# Side-chain replacements in a minibinder against a DUF5085 domain-containing protein

The target was a DUF5085 domain-containing protein from the Terrabacteria group.

Target sequence: MKYVVAQGVTNENIFEARNVIKKRKTFHVSQMRNELDAFMTAIYEAGGHPAGPIVYSLNNVPYEGNMDIEFFLPLEEEFLEVKGMKFSSYFEINNIIMVTLNHDYEELTKEAYARLLWTLEKNNREQQTPFYHILQTEGTGQVTVLLGYAY

Starting binder sequence: EEEEDFDEEDLEEFIKEAVEELKEFIEEHGDNLEEYLFFGDDDDDDGLSYFEQSKLIVAVLFYKDFEDSEELEEVEEILEDFEEFFGFLWLFL

Here is the predicted structure of the unmutated complex.
């Protein structure tokens, strides 16, 4: 009955955001920079103002290098229409575990995934979401890798 | 309360299991692999659970760390692209 976490894993009750614009797209991994830039540029050109960090989720096993990615951005605006994107007034994930990284993202992201999954299995928790990545650019930069679970 | 502490060796064993599961999964599904790994449609007959899908992601990313053979050449071909993907995030941030 003991709850055990892998080193670096922490818990929160909820991850939530309001006024979130989203875009889901499949593209080759080599296009990640271009697709992220296009997402942000389209939002800025439509008059959007970020209210929080960019978030993305990985929604497939990219065995052949194609990535099913969903981008999320909280906005100050209570609505924004951008071609090819969806807007939600509210977004939440209940029961999260996460790992925060501040360097060596290439090497440490895959370890973060493994630590999160080990923690779920060890505690018999059911994963309910894909991996999410919060891209925090303020200060020295951070990536928080998280997922949601059920008991 | 201390008998269930996290050990890095336990994590390493978990990752090795994930890599073996990937090898078995590919062997079982062969040429139809893409239908099981590509695009979560929420369709019942497509369905890997989130955990199963995520464990395969880990296996792909760790493949070369725990495998000396090249029997999964498709995985080896995309690992360089993954290094660029995650390495890009370093330069972005």
């Amino acid at each position: 009955m003991k709850y055990v976490v892998a080193q670096g894993v922490t818990n929160e009750n909820i991850f939530e955001a309001r006024n979130v614009i989203k875009k889901r797209k499949t593209f080759h991994v080599s296009q990640m920079r271009n697709e992220l830039d296009a997402f942000m540029t389209a939002i800025y050109e439509a008059g959007g103002h970020p209210a929080g960090p960019i978030v993305y989720s990985l929604n497939n096993v990219p065995y052949e290098g194609n990535m099913d990615i969903e981008f999320f951005l909280p906005l100050e605006e209570e609505f924004l229409e951008v071609k090819g994107m969806k807007f939600s007034s509210y977004f939440e994930i209940n029961n999260i575990i996460m790992v925060t990284l501040n360097h060596d993202y290439e090497e440490l992201t895959k370890e973060a995934y493994a630590r999160l999954l080990w923690t779920l299995e060890k505690n018999n928790r059911e994963q309910q979401t894909p991996f999410y990545h919060i891209l925090q650019t303020e200060g020295t930069g951070q990536v928080t890798v998280l997922l949601g679970y059920a008991y | 309360e201390e008998e269930e502490d996290f050990d890095e060796e336990d994590l390493e064993e978990f990752i090795k299991e994930a890599v073996e599961e990937l090898k078995e999964f590919i062997e079982e599904h062969g040429d139809n692999l893409e239908e099981y790994l590509f695009f979560g449609d929420d369709d019942d007959d497509d369905g890997l659970s989130y955990f199963e899908q995520s464990k395969l992601i880990v296996a792909v990313l760790f493949y070369k760390d725990f495998e000396d053979s090249e029997e999964l050449e498709e995985v080896e071909e995309i690992l360089e692209d993954f290094e660029e993907f995650f390495g890009f995030l370093w330069l972005f941030l």

All structures and binding effects described here were inferred by computation rather than observed experimentally.

## Variant 1: F62Y, E83K, F88V

With F62Y, E83K and F88V, the binder was predicted to bind about as tightly as the parent sequence (the best design so far, here the starting one). Binder Y62 kept target K110 but lost E111, while binder V88 still reached target M32 and R33. E83K removed a like-charge pairing with target E106. None was retained.

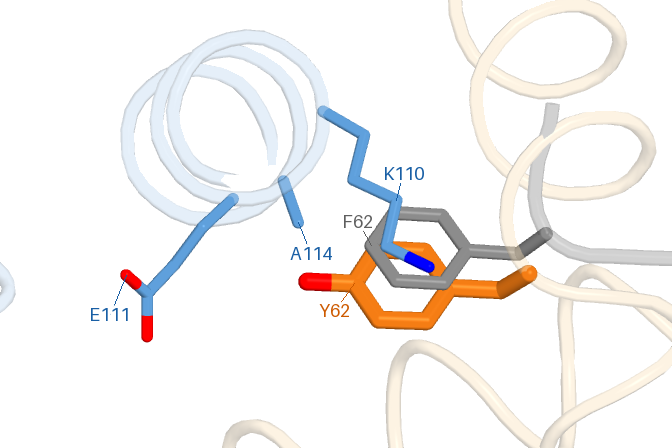
F62Y with target K110, E111 and A114, showing the old side chain in gray, the new in orange and target residues in blue. Only one of the repeated predictions is pictured each time, with dashes for its possible hydrogen bonds; the description keeps to bonds found in a majority of the models.

## Variant 2: G40R, L56F, F86P

Once G40R, L56F and F86P were introduced, binding was expected to stay level, and the parent sequence stood. Binder R40 made no lasting contact, and F56 still touched target V61. Proline, which usually disrupts helices, removed binder F86's packing against target E106, T109 and Y113. The contacts did not explain this tolerance.

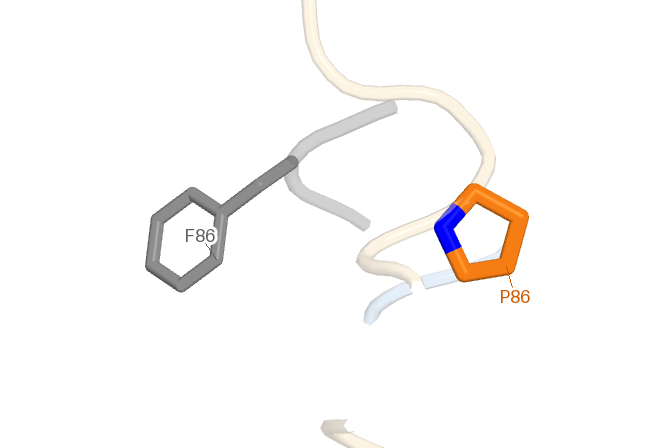
F86P, with the old binder superimposed on the new pose and no target residue near enough to draw.

## Variant 3: L11F, F38N, F82L

The L11F/F38N/F82L variant's predicted affinity rose, making it the parent sequence. In binder helix 1, F11 met target A114, R115 and W118 as leucine had, its ring perhaps fitting better. Neighboring binder D10 gained a hydrogen bond to target W118 and a salt bridge to K122. Binder N38 remained peripheral, and L82 kept target P62 but lost M67. No replacement could be credited alone.

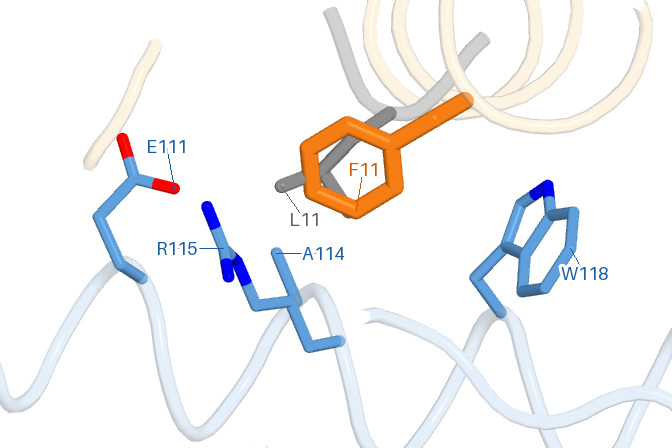
L11F with target E111, A114, R115 and W118.

## Variant 4: F51L, V58A, L82V, L89I

With F51L, V58A, L82V and L89I, the binder was predicted to bind more loosely, and the set was discarded. Shrinking binder residues 51 and 58 largely removed their packing against target Y113, A114, L117 and L120. This loss along helix 2 plausibly outweighed binder I89's contacts with target Y56, Y105 and V143.

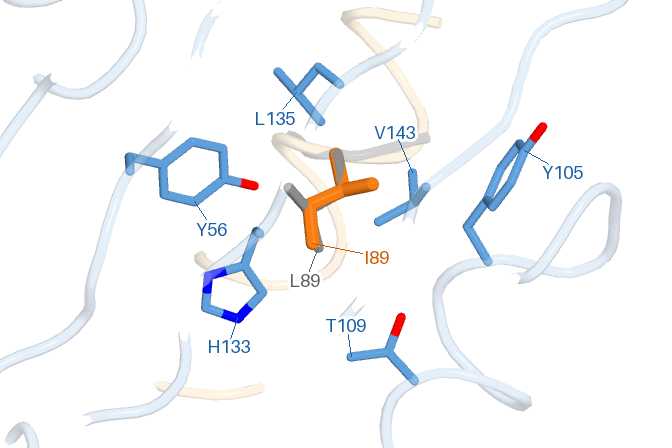
L89I with target Y56, Y105, L135 and V143.

## Variant 5: E3D, L61Y, L89Y

Once E3D, L61Y and L89Y were made, binding was expected to decrease, so none was kept. The shorter binder D3 lost a salt bridge to target K2. Both tyrosines touched more residues, but binder Y89 may have buried its hydroxyl unfavorably beside target L135 and V143.

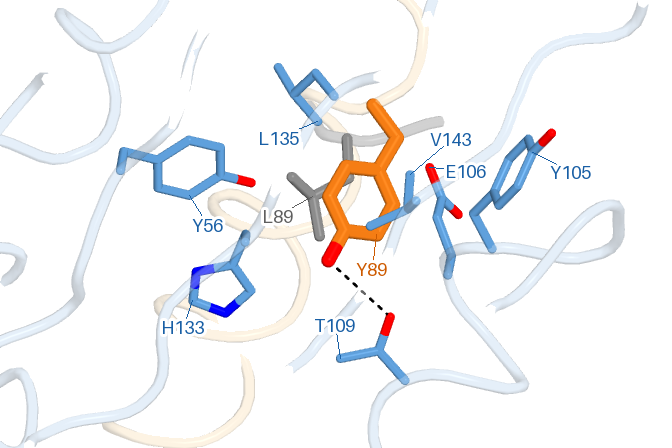
L89Y with target Y56, Y105, L135 and V143.

## Variant 6: E12R, L37F, Q53K, L56F

The E12R/L37F/Q53K/L56F variant's modelled affinity exceeded that of the parent sequence, and all four replacements were carried forward. Binder loop residue F37 preserved the backbone hydrogen bond to target V61 and packing against V61 and Y63; the other three made little or no contact. The benefit may have been indirect, since binder F39 now met target P130 and binder D41 formed a salt bridge with target R24.

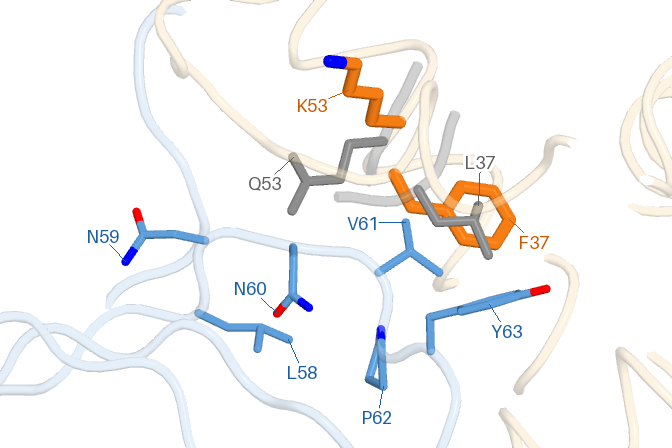
L37F and Q53K with target residues L58 through Y63.

## Variant 7: D46N, D81E, L91F

With D46N, D81E and L91F, predicted binding was looser, leaving the parent sequence unchanged. In binder helix 3, D81 had hydrogen-bonded to the backbone of target G65, whereas the longer glutamate lay against target V29. Binder F91's packing against target R33 apparently did not compensate.

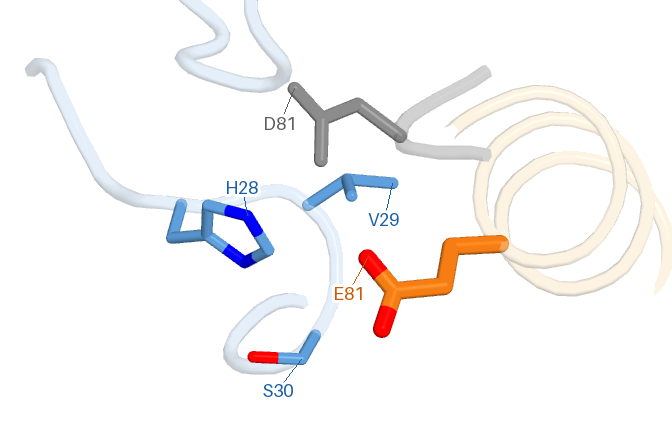
D81E with target H28, V29 and S30, the old binder superimposed on the new pose.

## Variant 8: F11R, D65R, L89F

Once F11R, D65R and L89F were introduced, binding was expected to fall sharply, and the variant was dropped. Both arginines formed salt bridges with target E111, but binder residue 11 left target A114, R115 and W118, and binder D10 lost its polar contacts. Binder F89 traded target Y56 for L135. Charge pairs seemed a poor substitute for the lost packing.

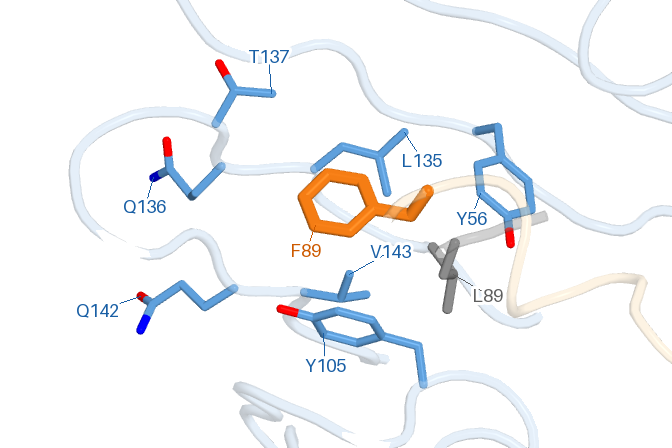
L89F with target Y56, Y105, L135 and V143.

## Variant 9: E8L, K55M, F85R, F92L

The E8L/K55M/F85R/F92L variant's computed affinity sank below that of the parent sequence, which was kept. Binder F85 had occupied a largely hydrophobic pocket of target M32, Y56, L58, M67, I69 and H133. Arginine, costly to bury, instead paired with target D104 and E107 in a shifted pose. Binder residue 92 also lost target L36.

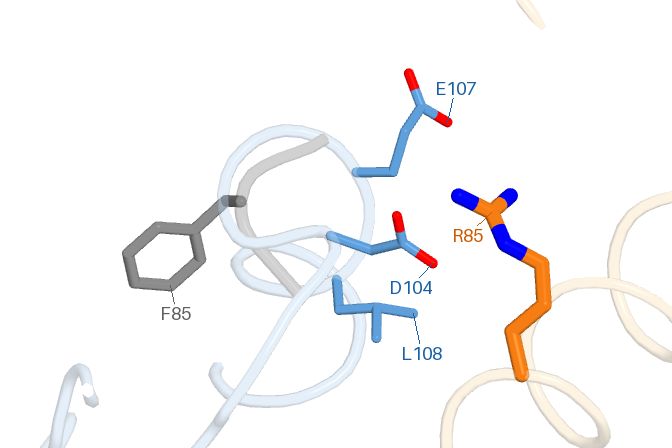
F85R with target D104, E107 and L108, the old binder superimposed on the new pose.

## Variant 10: L82M, E83A, F88M

With L82M, E83A and F88M, the binder was predicted to bind much like the parent sequence, which remained in place. Binder M82 moved from target P62 to Y63, and binder M88 from target M32, R33, L36 and Y56 to V29 and S30. New packing of binder I57 against target L58 and F131 may have offset the losses.

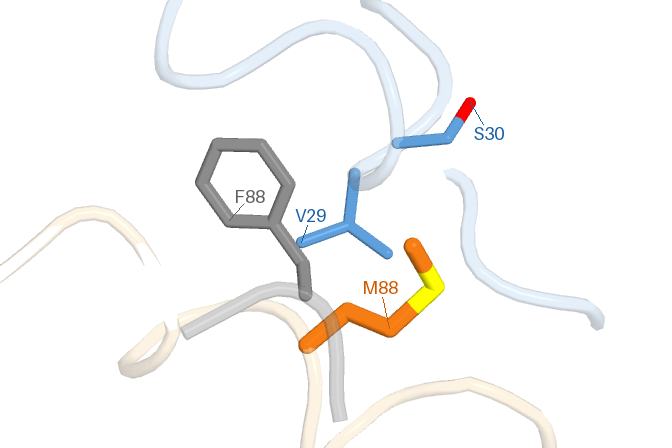
F88M with target V29 and S30, the old binder superimposed on the new pose.

## Variant 11: D10I, F14R, D81K

Once D10I, F14R and D81K were made, binding was expected to decrease greatly, and none was retained. Binder I10 lost the bonds to target W118 and K122, and binder K81 the bond to target G65. Binder R14 paired with target E121 but no longer covered L117 and W118. The pose shifted, possibly because several anchors went together.

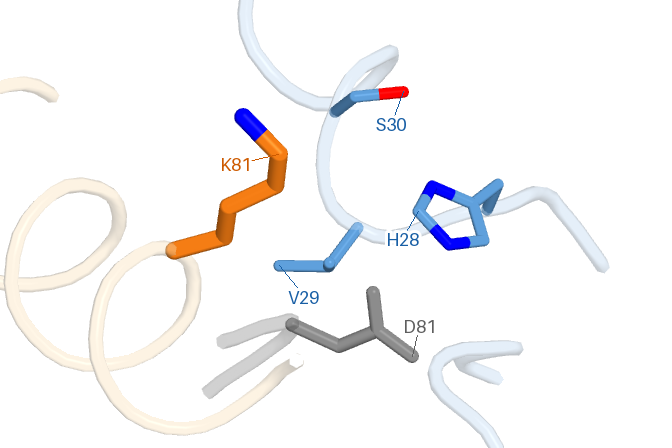
D81K with target H28, V29 and S30, the old binder superimposed on the new pose.

## Variant 12: F11K, F14Y, D41N

The F11K/F14Y/D41N variant's predicted affinity fell, and it was set aside. Like arginine earlier, binder K11 left the target W118 patch for E111. Binder N41, being neutral, lost the salt bridge to target R24. Binder Y14 kept its packing and hydrogen-bonded to target E121, making it a less likely cause.

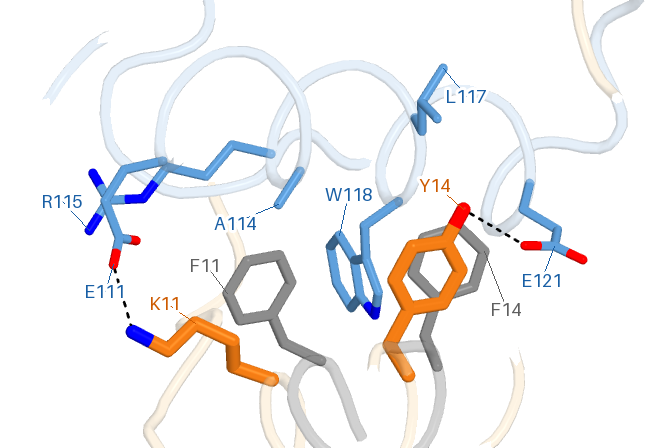
F14Y and F11K with target E111, A114, R115, L117, W118 and E121.

## Variant 13: F11I, F14V, F39W

With F11I, F14V and F39W, modelled binding was looser, so the parent sequence stood. Binder I11 lost target R115 and W118, and binder V14 lost target L117 and E121, suggesting that smaller, branched side chains could not span this surface. Binder W39 exchanged a backbone hydrogen bond with target N59 for one with R24.

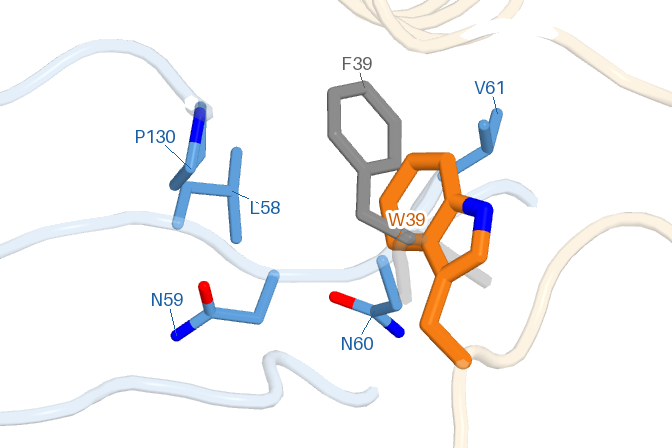
F39W with target L58, N59, N60, V61 and P130.

## Variant 14: L33I, F37L, V58L

Once L33I, F37L and V58L were introduced, binding was expected to decrease, and they were not kept. Binder residue 33 was peripheral, and reverting residue 37 preserved its contacts. Binder L58 lost target Y113, hinting that valine fitted better, although the contacts gave no firm explanation.

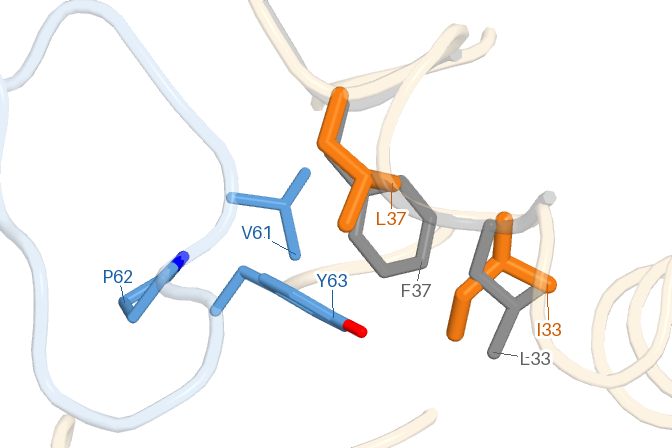
F37L and L33I with target V61, P62 and Y63.

## Variant 15: E34F, F85Y, F88K, L91F

The E34F/F85Y/F88K/L91F variant's predicted affinity dropped below that of the parent sequence, which was retained. The pose shifted, and binder Y85 left the hydrophobic pocket for target H28, Y63, E64 and G65, perhaps because its hydroxyl could not be accommodated. Binder K88 lost the adjacent packing and only grazed target V29.

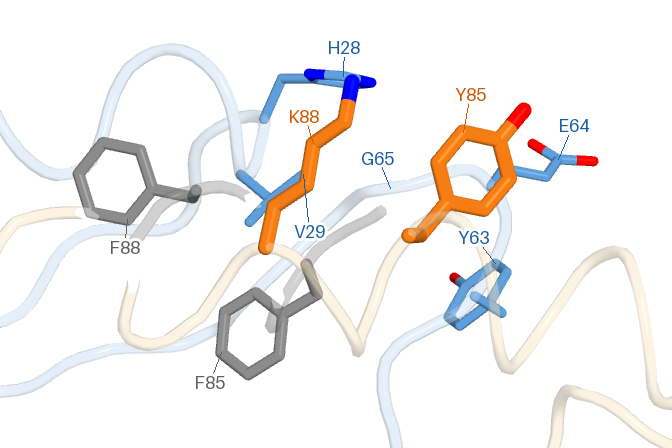
F85Y and F88K with target H28, V29, Y63, E64 and G65, the old binder superimposed on the new pose.

## Final design: L11F, E12R, L37F, F38N, Q53K, L56F, F82L

Variant 6, which included the replacements of variant 3, had the best predicted binding and a confidently modelled interface.

Final sequence: EEEEDFDEEDFREFIKEAVEELKEFIEEHGDNLEEYFNFGDDDDDDGLSYFEKSKFIVAVLFYKDFEDSEELEEVEEILEDLEEFFGFLWLFL

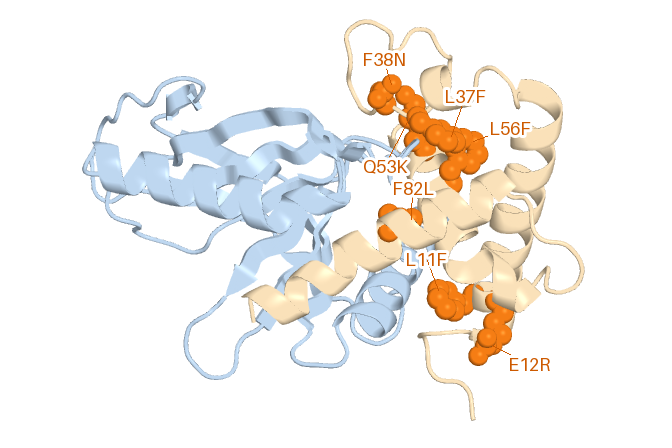
The final complex, with the target pale blue, the binder pale orange and side chains differing from the start as orange spheres.

Because replacements came in groups, preferences at single positions remained inferences. The predictions favored aromatic rings at binder positions 11 and 14, around target W118, and phenylalanine at binder position 85, in the pocket containing target Y56 and M67. They also favored keeping binder F51 and V58 against target L117, and binder L89 against target Y56 and Y105. Polar support came from binder aspartates 10, 41 and 81, and from backbone bonds linking binder residues 37 and 39 to target V61 and N59.

Binder positions 83 and 88 tolerated some variation. The predictions disfavored shrinking the rings at binder positions 11, 14 and 51, resizing V58, replacing D81 or L89, and adding a hydroxyl at 85. They also disfavored positive charge at 11, 14 or 85, even where a new salt bridge formed.